Designing an antibody against a DksA/TraR zinc finger protein

The target is a bacterial zinc finger DksA/TraR C4-type domain-containing protein.

Target sequence: MAAMDKNKLVHFTKKLLTEYERVQKELGYLQTDIAELEGTSLVTEYEEKSSIEEQKDYILNFLTHDAAELKEIQLALQKTLDGTYGICERCGQTIEEDRLEAVPTGRYCKKCEEELEKEQR

Starting antibody Fv, with its heavy chain (HC) and light chain (LC) each numbered sequentially: VH: QVQLQESGPGLVKPSETLSLTCTVSGGSIDSYSWSWIRQPPGKGLEWIGYIDDDENTNYNPSLKSRVTISVDTAKNQFSLNLNSVTAADTAVYYCARIYVWSDEDDDFGFIIDVWGQGTPVTVSS VL: DIVMTQSPLSLPVTPGEPASMSCRSSQSVVDSDGYNVLDWYLQKPGQSPQLLIYLADIQFSGVSDRFSGSGSGTNFTLKISRVEAEDVGVYYCMQSLHGTGTFGPGTKVDIK

The predicted pose of the binder on its target:
């Protein structure tokens, strides 16, 4: 049973596909940036090498975030295929549409998200 | 964990009608679109057609004049009828679940996300 | 009438090394919203096909990250970053633009 009507599901599927392309393009740019920094690391100046390594660490952190985001989008797309998109993974109730509009990869309803935040303390 | 199982005769005489049924378990037939694909011995895959949740059909143009795909919601089954078969219709026949990509006004494509095990059919006198 | 071609038709591979194969369509498979309606399937010996990649570059759930898809319009590529023995089989691309599906002839991947 789908958590929402067909028109709403089409809307969120398009949002997810658009977001996937945006993140994948950003990931490609970050991979190019790393390759450029590795090319400039042939410079033998010690001070410049230290700065290059800091920039590489910064970019690698963004790569890690983008890879995780792509995975979240892939999982959300799978739910649209399975007919389970918009169902809270904790309580099984429907996730509020305004929450999904803000975060299409959202996995929990408002109540369950608040409970999980309390448990993390 | 939707599962699909093909059933039907493995031998069909030339000029007769090939009739196959696919039984859907672990899910309702009402929520998806359903397809038949075939593979002649030693050859590649050929898409036959699908039927959507509104019972609208799309068929491979090369087979369209001979193909009927239908749904029996009460039995949670869908079927393939292929008329006037010849030896060229000898193949393994797969039933499948598909997800149809929709726009607000049209469908723009599909993926085949669950496949049956396949059933061999030979057309011979 | 869209014609799909794949190359190579036979691809011998060495475990641990990368592999690449291509798929071409006689017409663009891009829909009005810009999606490349091109998917990749693997049929392992004695098994039914399974979906690997959809819309040219999105991995299906449960598929190894070693598989990646790329391309647009009429020219598409599937890559395996590091081949394993379980990757043996026939790889099919398929277009389904406007709801009519056409498979390519397949690329047979064998170890050697």
């Amino acid at each position: 049973m789908a958590a929402m009507d067909k028109n709403k599901l089409v809307h969120f599927t398009k949002k997810l596909l658009t977001e996937y392309e945006r993140v994948q393009k950003e990931l490609g740019y970050l991979q190019t940036d790393i390759a450029e920094l590795e090319g400039t690391s042939l410079v033998t100046e010690y001070e410049e090498k230290s700065s290059i390594e800091e920039q590489k660490d910064y970019i690698l952190n963004f790569l890690t975030h983008d890879a995780a985001e792509l995975k979240e989008i892939q999982l959300a797309l799978q739910k649209t295929l399975d007919g389970t998109y918009g169902i809270c993974e904790r309580c099984g109730q429907t996730i509020e549409e305004d929450r999904l509009e803000a975060v299409p990869t959202g996995r929990y309803c408002k109540k369950c998200e608040e409970e999980l935040e309390k448990e993390q303390r | 964990q939707v599962q699909l199982q093909e059933s039907g005769p493995g031998l069909v005489k030339p000029s007769e009608t090939l009739s196959l049924t696919c039984t859907v378990s672990g899910g309702s037939i009402d929520s998806y679109s359903w397809s038949w694909i075939r593979q002649p011995p030693g050859k590649g895959l050929e898409w036959i057609g699908y039927i959507d949740d509104d019972e609208n059909t799309n068929y491979n143009p090369s087979l369209k004049s001979r193909v009927t795909i239908s749904v029996d919601t009460a039995k949670n089954q869908f079927s393939l009828n292929l008329n006037s078969v010849t030896a060229a219709d000898t193949a393994v026949y797969y039933c499948a679940r598909i997800y149809v990509w929709s726009d607000e006004d049209d469908d723009f494509g599909f993926i085949i996300d669950v496949w049956g095990q396949g059933t061999p059919v030979t057309v011979s006198s | 009438d869209i014609v799909m071609t794949q190359s190579p038709l036979s691809l011998p591979v060495t475990p641990g090394e990368p592999a690449s194969m291509s798929c071409r369509s006689s017409q663009s498979v891009v829909d009005s919203d810009g999606y490349n309606v091109l998917d990749w399937y693997l049929q392992k010996p004695g098994q039914s096909p399974q979906l690997l990649i959809y819309l040219a570059d999105i991995q299906f759930s449960g598929v190894s990250d070693r598989f990646s898809g790329s391309g647009s319009g009429t020219n598409f590529t599937l890559k395996i970053s590091r081949v394993e023995a379980e990757d043996v089989g026939v790889y099919y691309c398929m277009q389904s633009l406007h709801g009519t599906g056409t498979f390519g002839p397949g690329t047979k991947v064998d170890i050697k």

Every structure and outcome here is a computed prediction, untested by experiment.

The first round combines HC R97N, HC I111Q and LC Y35H. HC R97 grazes target L81 and D82, HC I111 rests on L81, and LC Y35 lies against target L17. Is this variant a weaker or stronger partner? Far weaker, by prediction, so we keep the starting design. No reliable pose emerges. Putting polar groups beside two leucines may be costly, but we cannot single out one change.

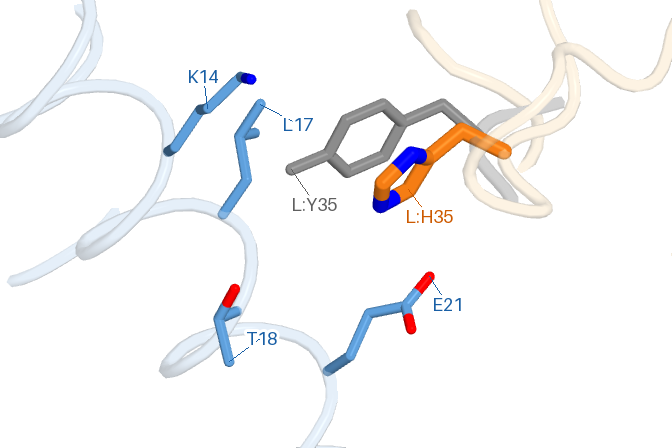
LC Y35H, overlaid on the earlier pose, with the old side chain gray, the new one orange, and target K14, L17, T18 and E21 blue. Each close-up shows one of several predicted models, with close polar atoms joined by dashes; the text goes by what most predictions agree on, which may be fewer bonds.

Now take LC D57S, Q59R and F60L. The D57 backbone hydrogen-bonds to target Y20, Q59 brushes target Y20 and Q74, and F60 leans on target Q78 and L81. Which binds more strongly, this variant or the best design so far? The variant is predicted to, and all three changes stay. LC S57 bonds to target Q24 through both backbone and side chain, the LC R59 backbone takes over the bond to Y20, and LC L60 makes only faint contact. The added hydrogen bonding plausibly outweighs the lost aromatic packing.

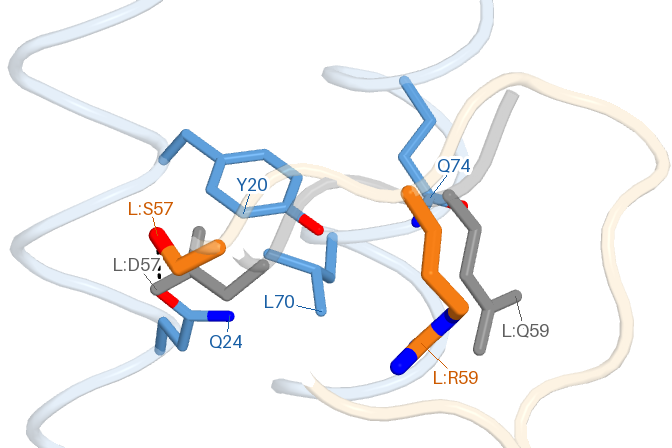
LC D57S and Q59R with target Y20, Q24, L70 and Q74.

Consider HC Y99Q, LC Y35F and LC I58L. The old residues rest, respectively, on target L81, on L17, and on Y20 and L77. For binding, is this an upgrade or a downgrade? A large predicted downgrade, so none is kept. Those contacts survive, HC Q99 bonds to the L81 backbone, LC L58 also reaches L17, and the LC S61 backbone bonds to target Q78. However, LC S57 loses its bonds to target Q24, and HC Y32 its bond to L81. Those losses may matter, as may the two missing tyrosines.

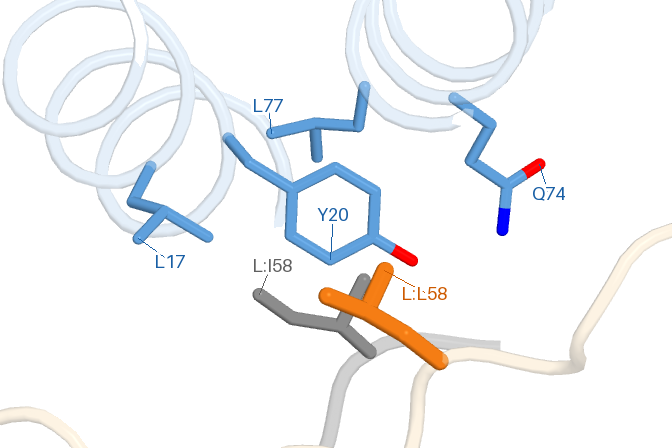
LC I58L with target L17, Y20, Q74 and L77.

HC D107N and D113T replace two aspartates that have no lasting contact with the target. Does that make a weaker or stronger partner? Stronger, the prediction says, and both carry forward. HC T113 settles against target L81, while HC N107 stays clear. Elsewhere, salt bridges form from HC D53 and D54 to target K6, and from HC R97 to target D82, though HC Y32 and I111 let go of L81. Threonine's methyl group suits a leucine, and removing nearby negative charge may free R97 to pair with the target.

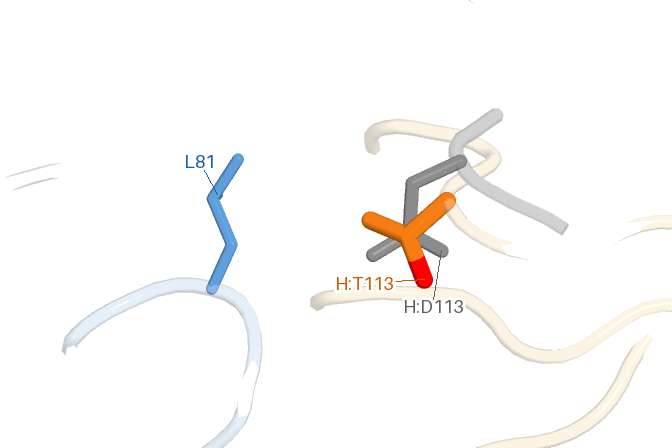
HC D113T with target L81.

Next come HC Y32F, HC G109I and LC I58T. Y32 hydrogen-bonds to the backbone of target D82, G109 has no steady partner, and I58 sits against target L17, Y20 and L77. Rank this against the best design so far: which binds more strongly? The variant, as modelled, so we adopt all three. HC F32 lies against target D82 and G83, and HC I109 stays out of contact. LC T58 keeps L17 and Y20 but leaves L77, and the LC R59 backbone gains a bond to target Q74. Perhaps the smaller threonine lets that loop settle, though its share of the gain is unknown.

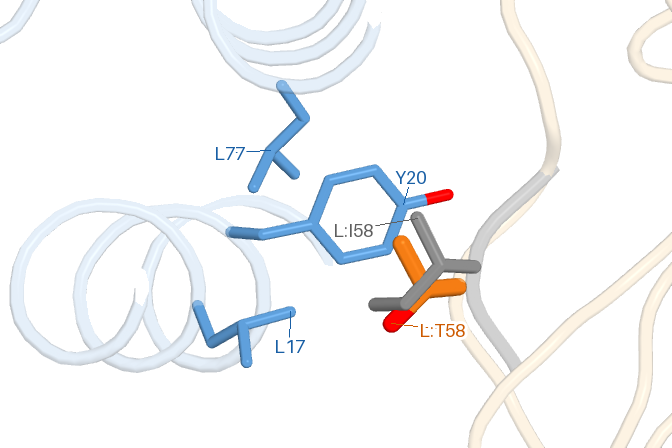
LC I58T with target L17, Y20 and L77.

What about HC S31G and V100L, at loop positions that do not steadily touch the target: upgrade or downgrade? Neither; the prediction is a sideways move, and we leave both behind. The new residues also stay off the target. Neighbouring HC Y99 gains a hydrogen bond to target T13, with no evident benefit.

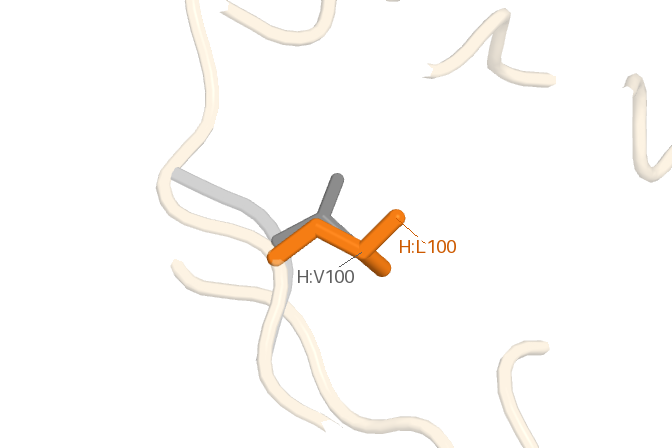
HC V100L, with no target residue close enough to draw.

Pair HC V100L with HC D106G, at another position without steady contact. Is this partner weaker or stronger? Apparently neither, by prediction, so the design stands. Neither new residue engages the target, and the bond from HC Y99 to target T13 returns. It may merely replace bonds that both groups would make with water.

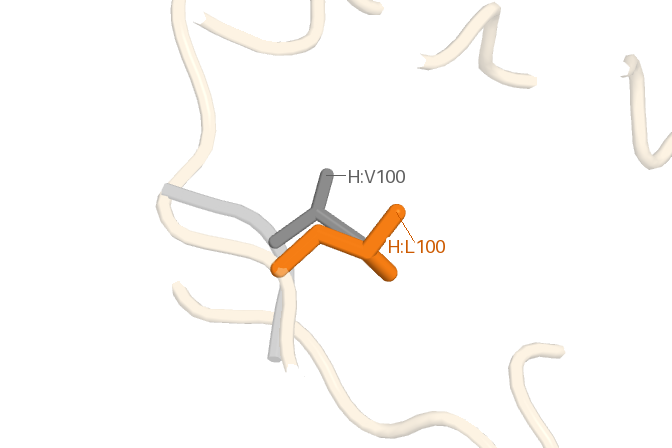
HC V100L, with no target residue in drawing range.

Suppose HC V100L comes with HC D30S, again replacing residues with no regular target contact. Which binds more strongly, the variant or the best design so far? They look equivalent in the model, and neither change is retained. Both positions remain unengaged, and the bond from HC Y99 to target T13 again seems to add little.

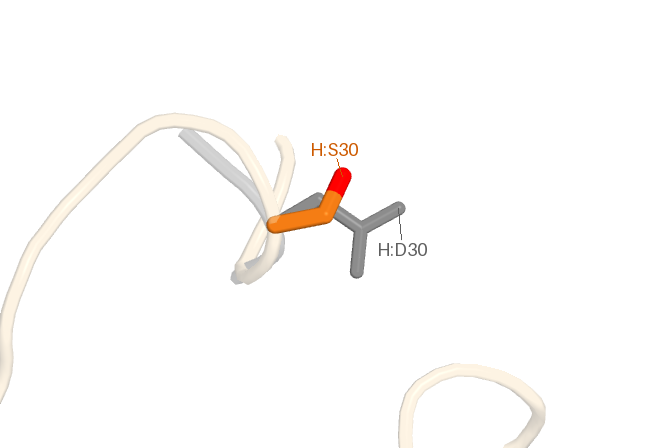
HC D30S, with no target residue near enough to show.

Turn to HC F32S and LC S57K. F32 rests on target D82 and G83, and the S57 backbone bonds to target Q24. Is this an upgrade or a downgrade? Computed binding moves sideways, so both are set aside. LC K57 keeps the backbone bond and adds a salt bridge to target E21. HC S32 loses contact, and HC R97 still touches D82 but without its salt bridge. A gain on one chain may cancel a loss on the other.

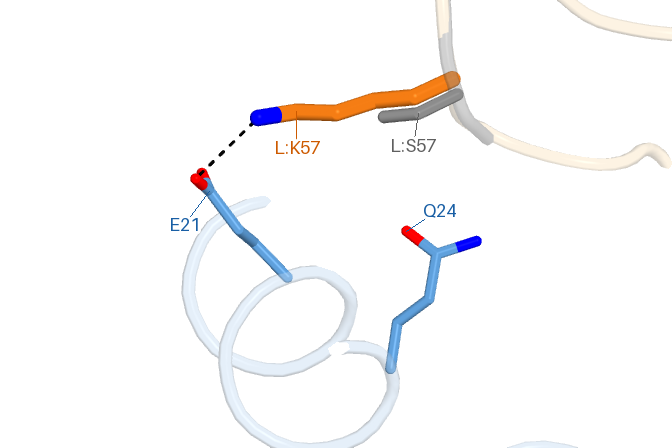
LC S57K with target E21 and Q24.

This round joins HC V100L, HC F108P and LC D31N, at positions lacking a lasting target contact. Is the variant weaker or stronger? Neither, as computed, and we carry none forward. The replacements find no partner, and HC Y99 once more bonds to target T13. Even a rigid proline seems tolerated at HC 108, perhaps because that stretch of loop does not hold the target.

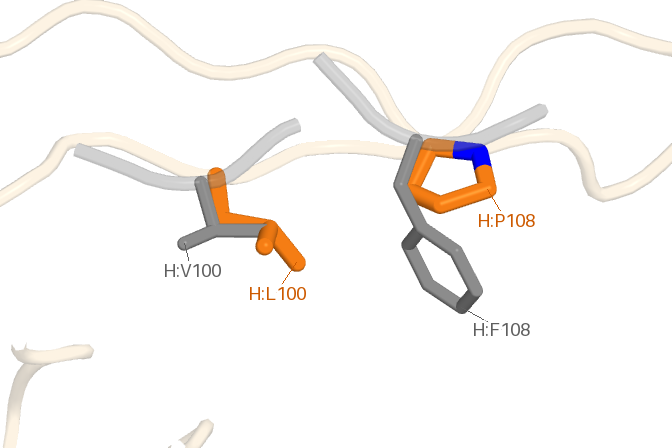
HC V100L and F108P, with no target residue close enough to appear.

Take HC D54E and LC R59L. D54 now only skims target K6, while the R59 backbone bonds to target Y20 and Q74. Which binds more strongly, this variant or the best design so far? Neither, the model suggests, and we keep the existing residues. HC E54 has no steady contact, and LC L59 preserves the bonds. Because they come from the main chain, exchanging arginine for leucine probably matters little.

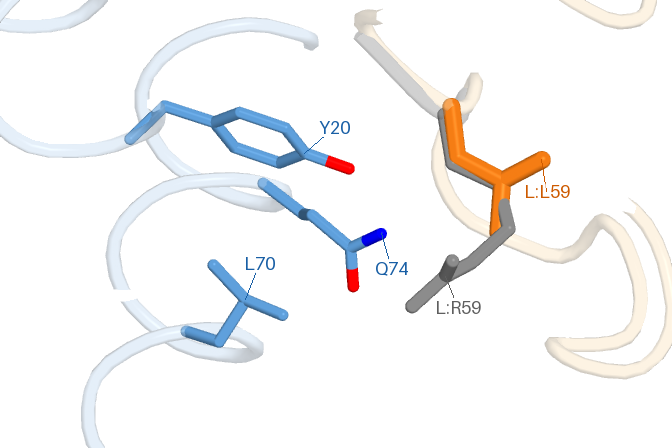
LC R59L with target Y20, L70 and Q74.

How about LC Y35E and S61Q? Y35 lies against target K14 and L17, and S61 against target Q74 and Q78. Upgrade or downgrade? A steep predicted downgrade, and both are dropped. The model cannot place this variant reliably. Glutamate might seem to suit K14, but it also puts a charge where a ring covered L17, and glutamine may crowd the space that serine fitted. Either change could be responsible.

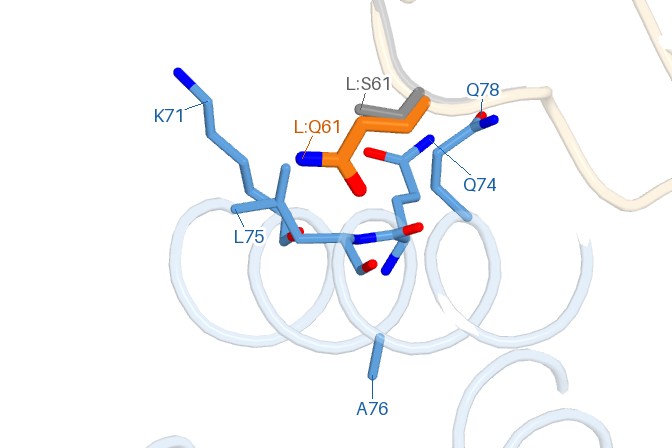
LC S61Q, overlaid on the earlier pose, with target K71, Q74, L75, A76 and Q78.

Now try LC L60G and S61A. L60 lightly brushes target Q74, Q78 and L81, while S61 rests on Q74 and Q78. Is this a weaker or stronger partner? Weaker, by prediction, so neither change stays. LC G60 only grazes Q74, LC A61 keeps just Q78, and the LC R59 backbone loses its bond to Q74. Glycine's flexibility may loosen the loop, although losing the serine hydroxyl could also contribute.

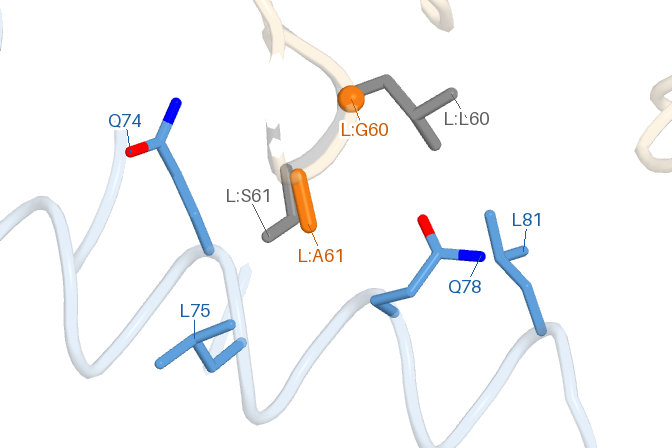
LC L60G and S61A with target Q74, L75, Q78 and L81.

HC I29V, HC S102A and LC G101A alter three loop residues with no steady target partner. Which binds more strongly, the variant or the best design so far? They are predicted to be about equal, and the design is unchanged. The new residues also stay clear, so these small swaps probably leave the interface undisturbed.

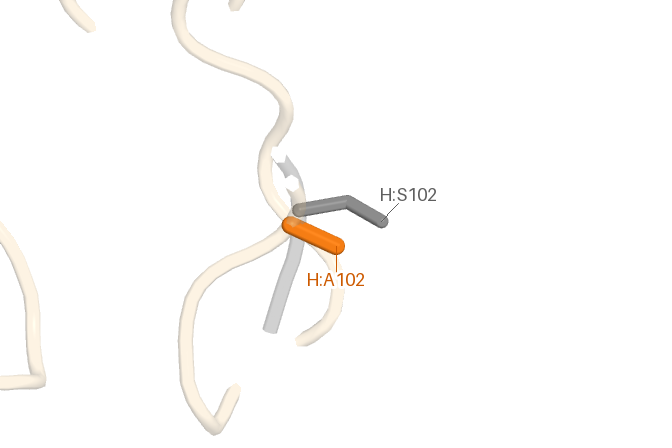
HC S102A, with no target residue near enough to draw.

Consider HC D30S, HC E55G and LC D31N, which remove three acidic side chains that have no regular target contact. Is that an upgrade or a downgrade? Neither; modelled binding holds about level, and none is adopted. Their replacements make no lasting contact either, suggesting that shedding negative charge is not enough in itself.

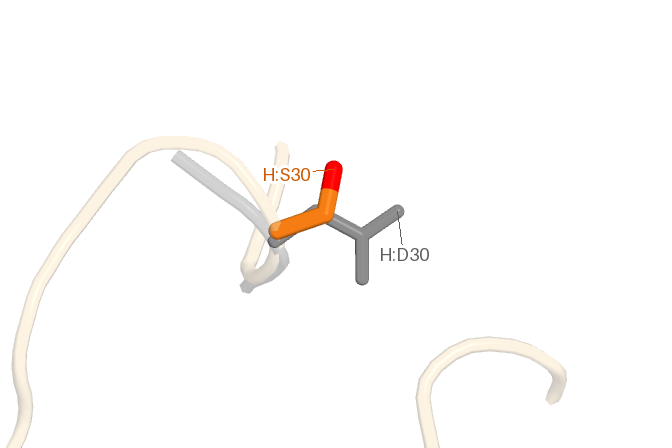
HC D30S, with no target residue within drawing range.

The overall best design comes from the fifth round and is predicted to bind far better than the start, with a confidently modelled interface. It carries HC Y32F, D107N, G109I and D113T, and LC D57S, I58T, Q59R and F60L.

Final sequence: VH: QVQLQESGPGLVKPSETLSLTCTVSGGSIDSFSWSWIRQPPGKGLEWIGYIDDDENTNYNPSLKSRVTISVDTAKNQFSLNLNSVTAADTAVYYCARIYVWSDEDDNFIFIITVWGQGTPVTVSS VL: DIVMTQSPLSLPVTPGEPASMSCRSSQSVVDSDGYNVLDWYLQKPGQSPQLLIYLASTRLSGVSDRFSGSGSGTNFTLKISRVEAEDVGVYYCMQSLHGTGTFGPGTKVDIK

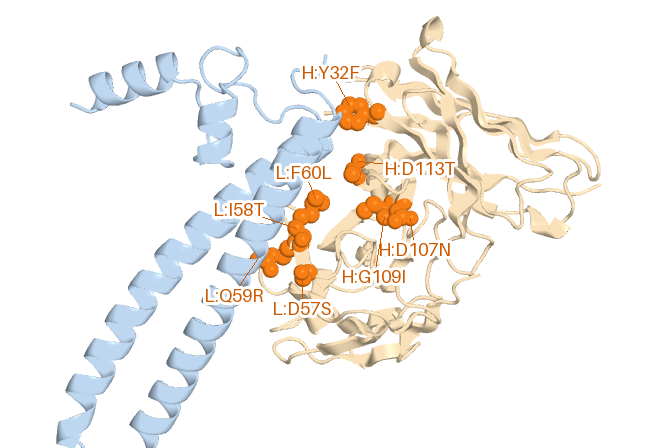
The whole final complex, with the target pale blue, the binder pale orange, and side chains that differ from the start as orange spheres.

So what does this target want from a binder? The predictions favor aromatic and other uncharged side chains over two leucines on its helices. Target L17 is covered by HC W101 and LC Y35, L55 and T58, and target L81 by HC Y99, HC T113 and LC Y54. Around them, complementary charges pair HC D53 with target K6, LC D33 with target K14, and HC R97 with target D82, where the ring of HC F32 also rests.

The predictions also favor a light-chain loop whose backbone, at LC 57 and 59, bonds to target Y20, Q24 and Q74. Serine or lysine appears acceptable at LC 57 and arginine or leucine at LC 59, alongside a compact threonine at LC 58, leucine at LC 60 and a small serine at LC 61. Be wary of replacing LC Y35 or S61, of glycine at LC 60, and of giving up HC R97 or Y99: every variant that did so was predicted to be weaker, though each carried other changes too. Rounds confined to positions that stayed off the target brought no predicted gain.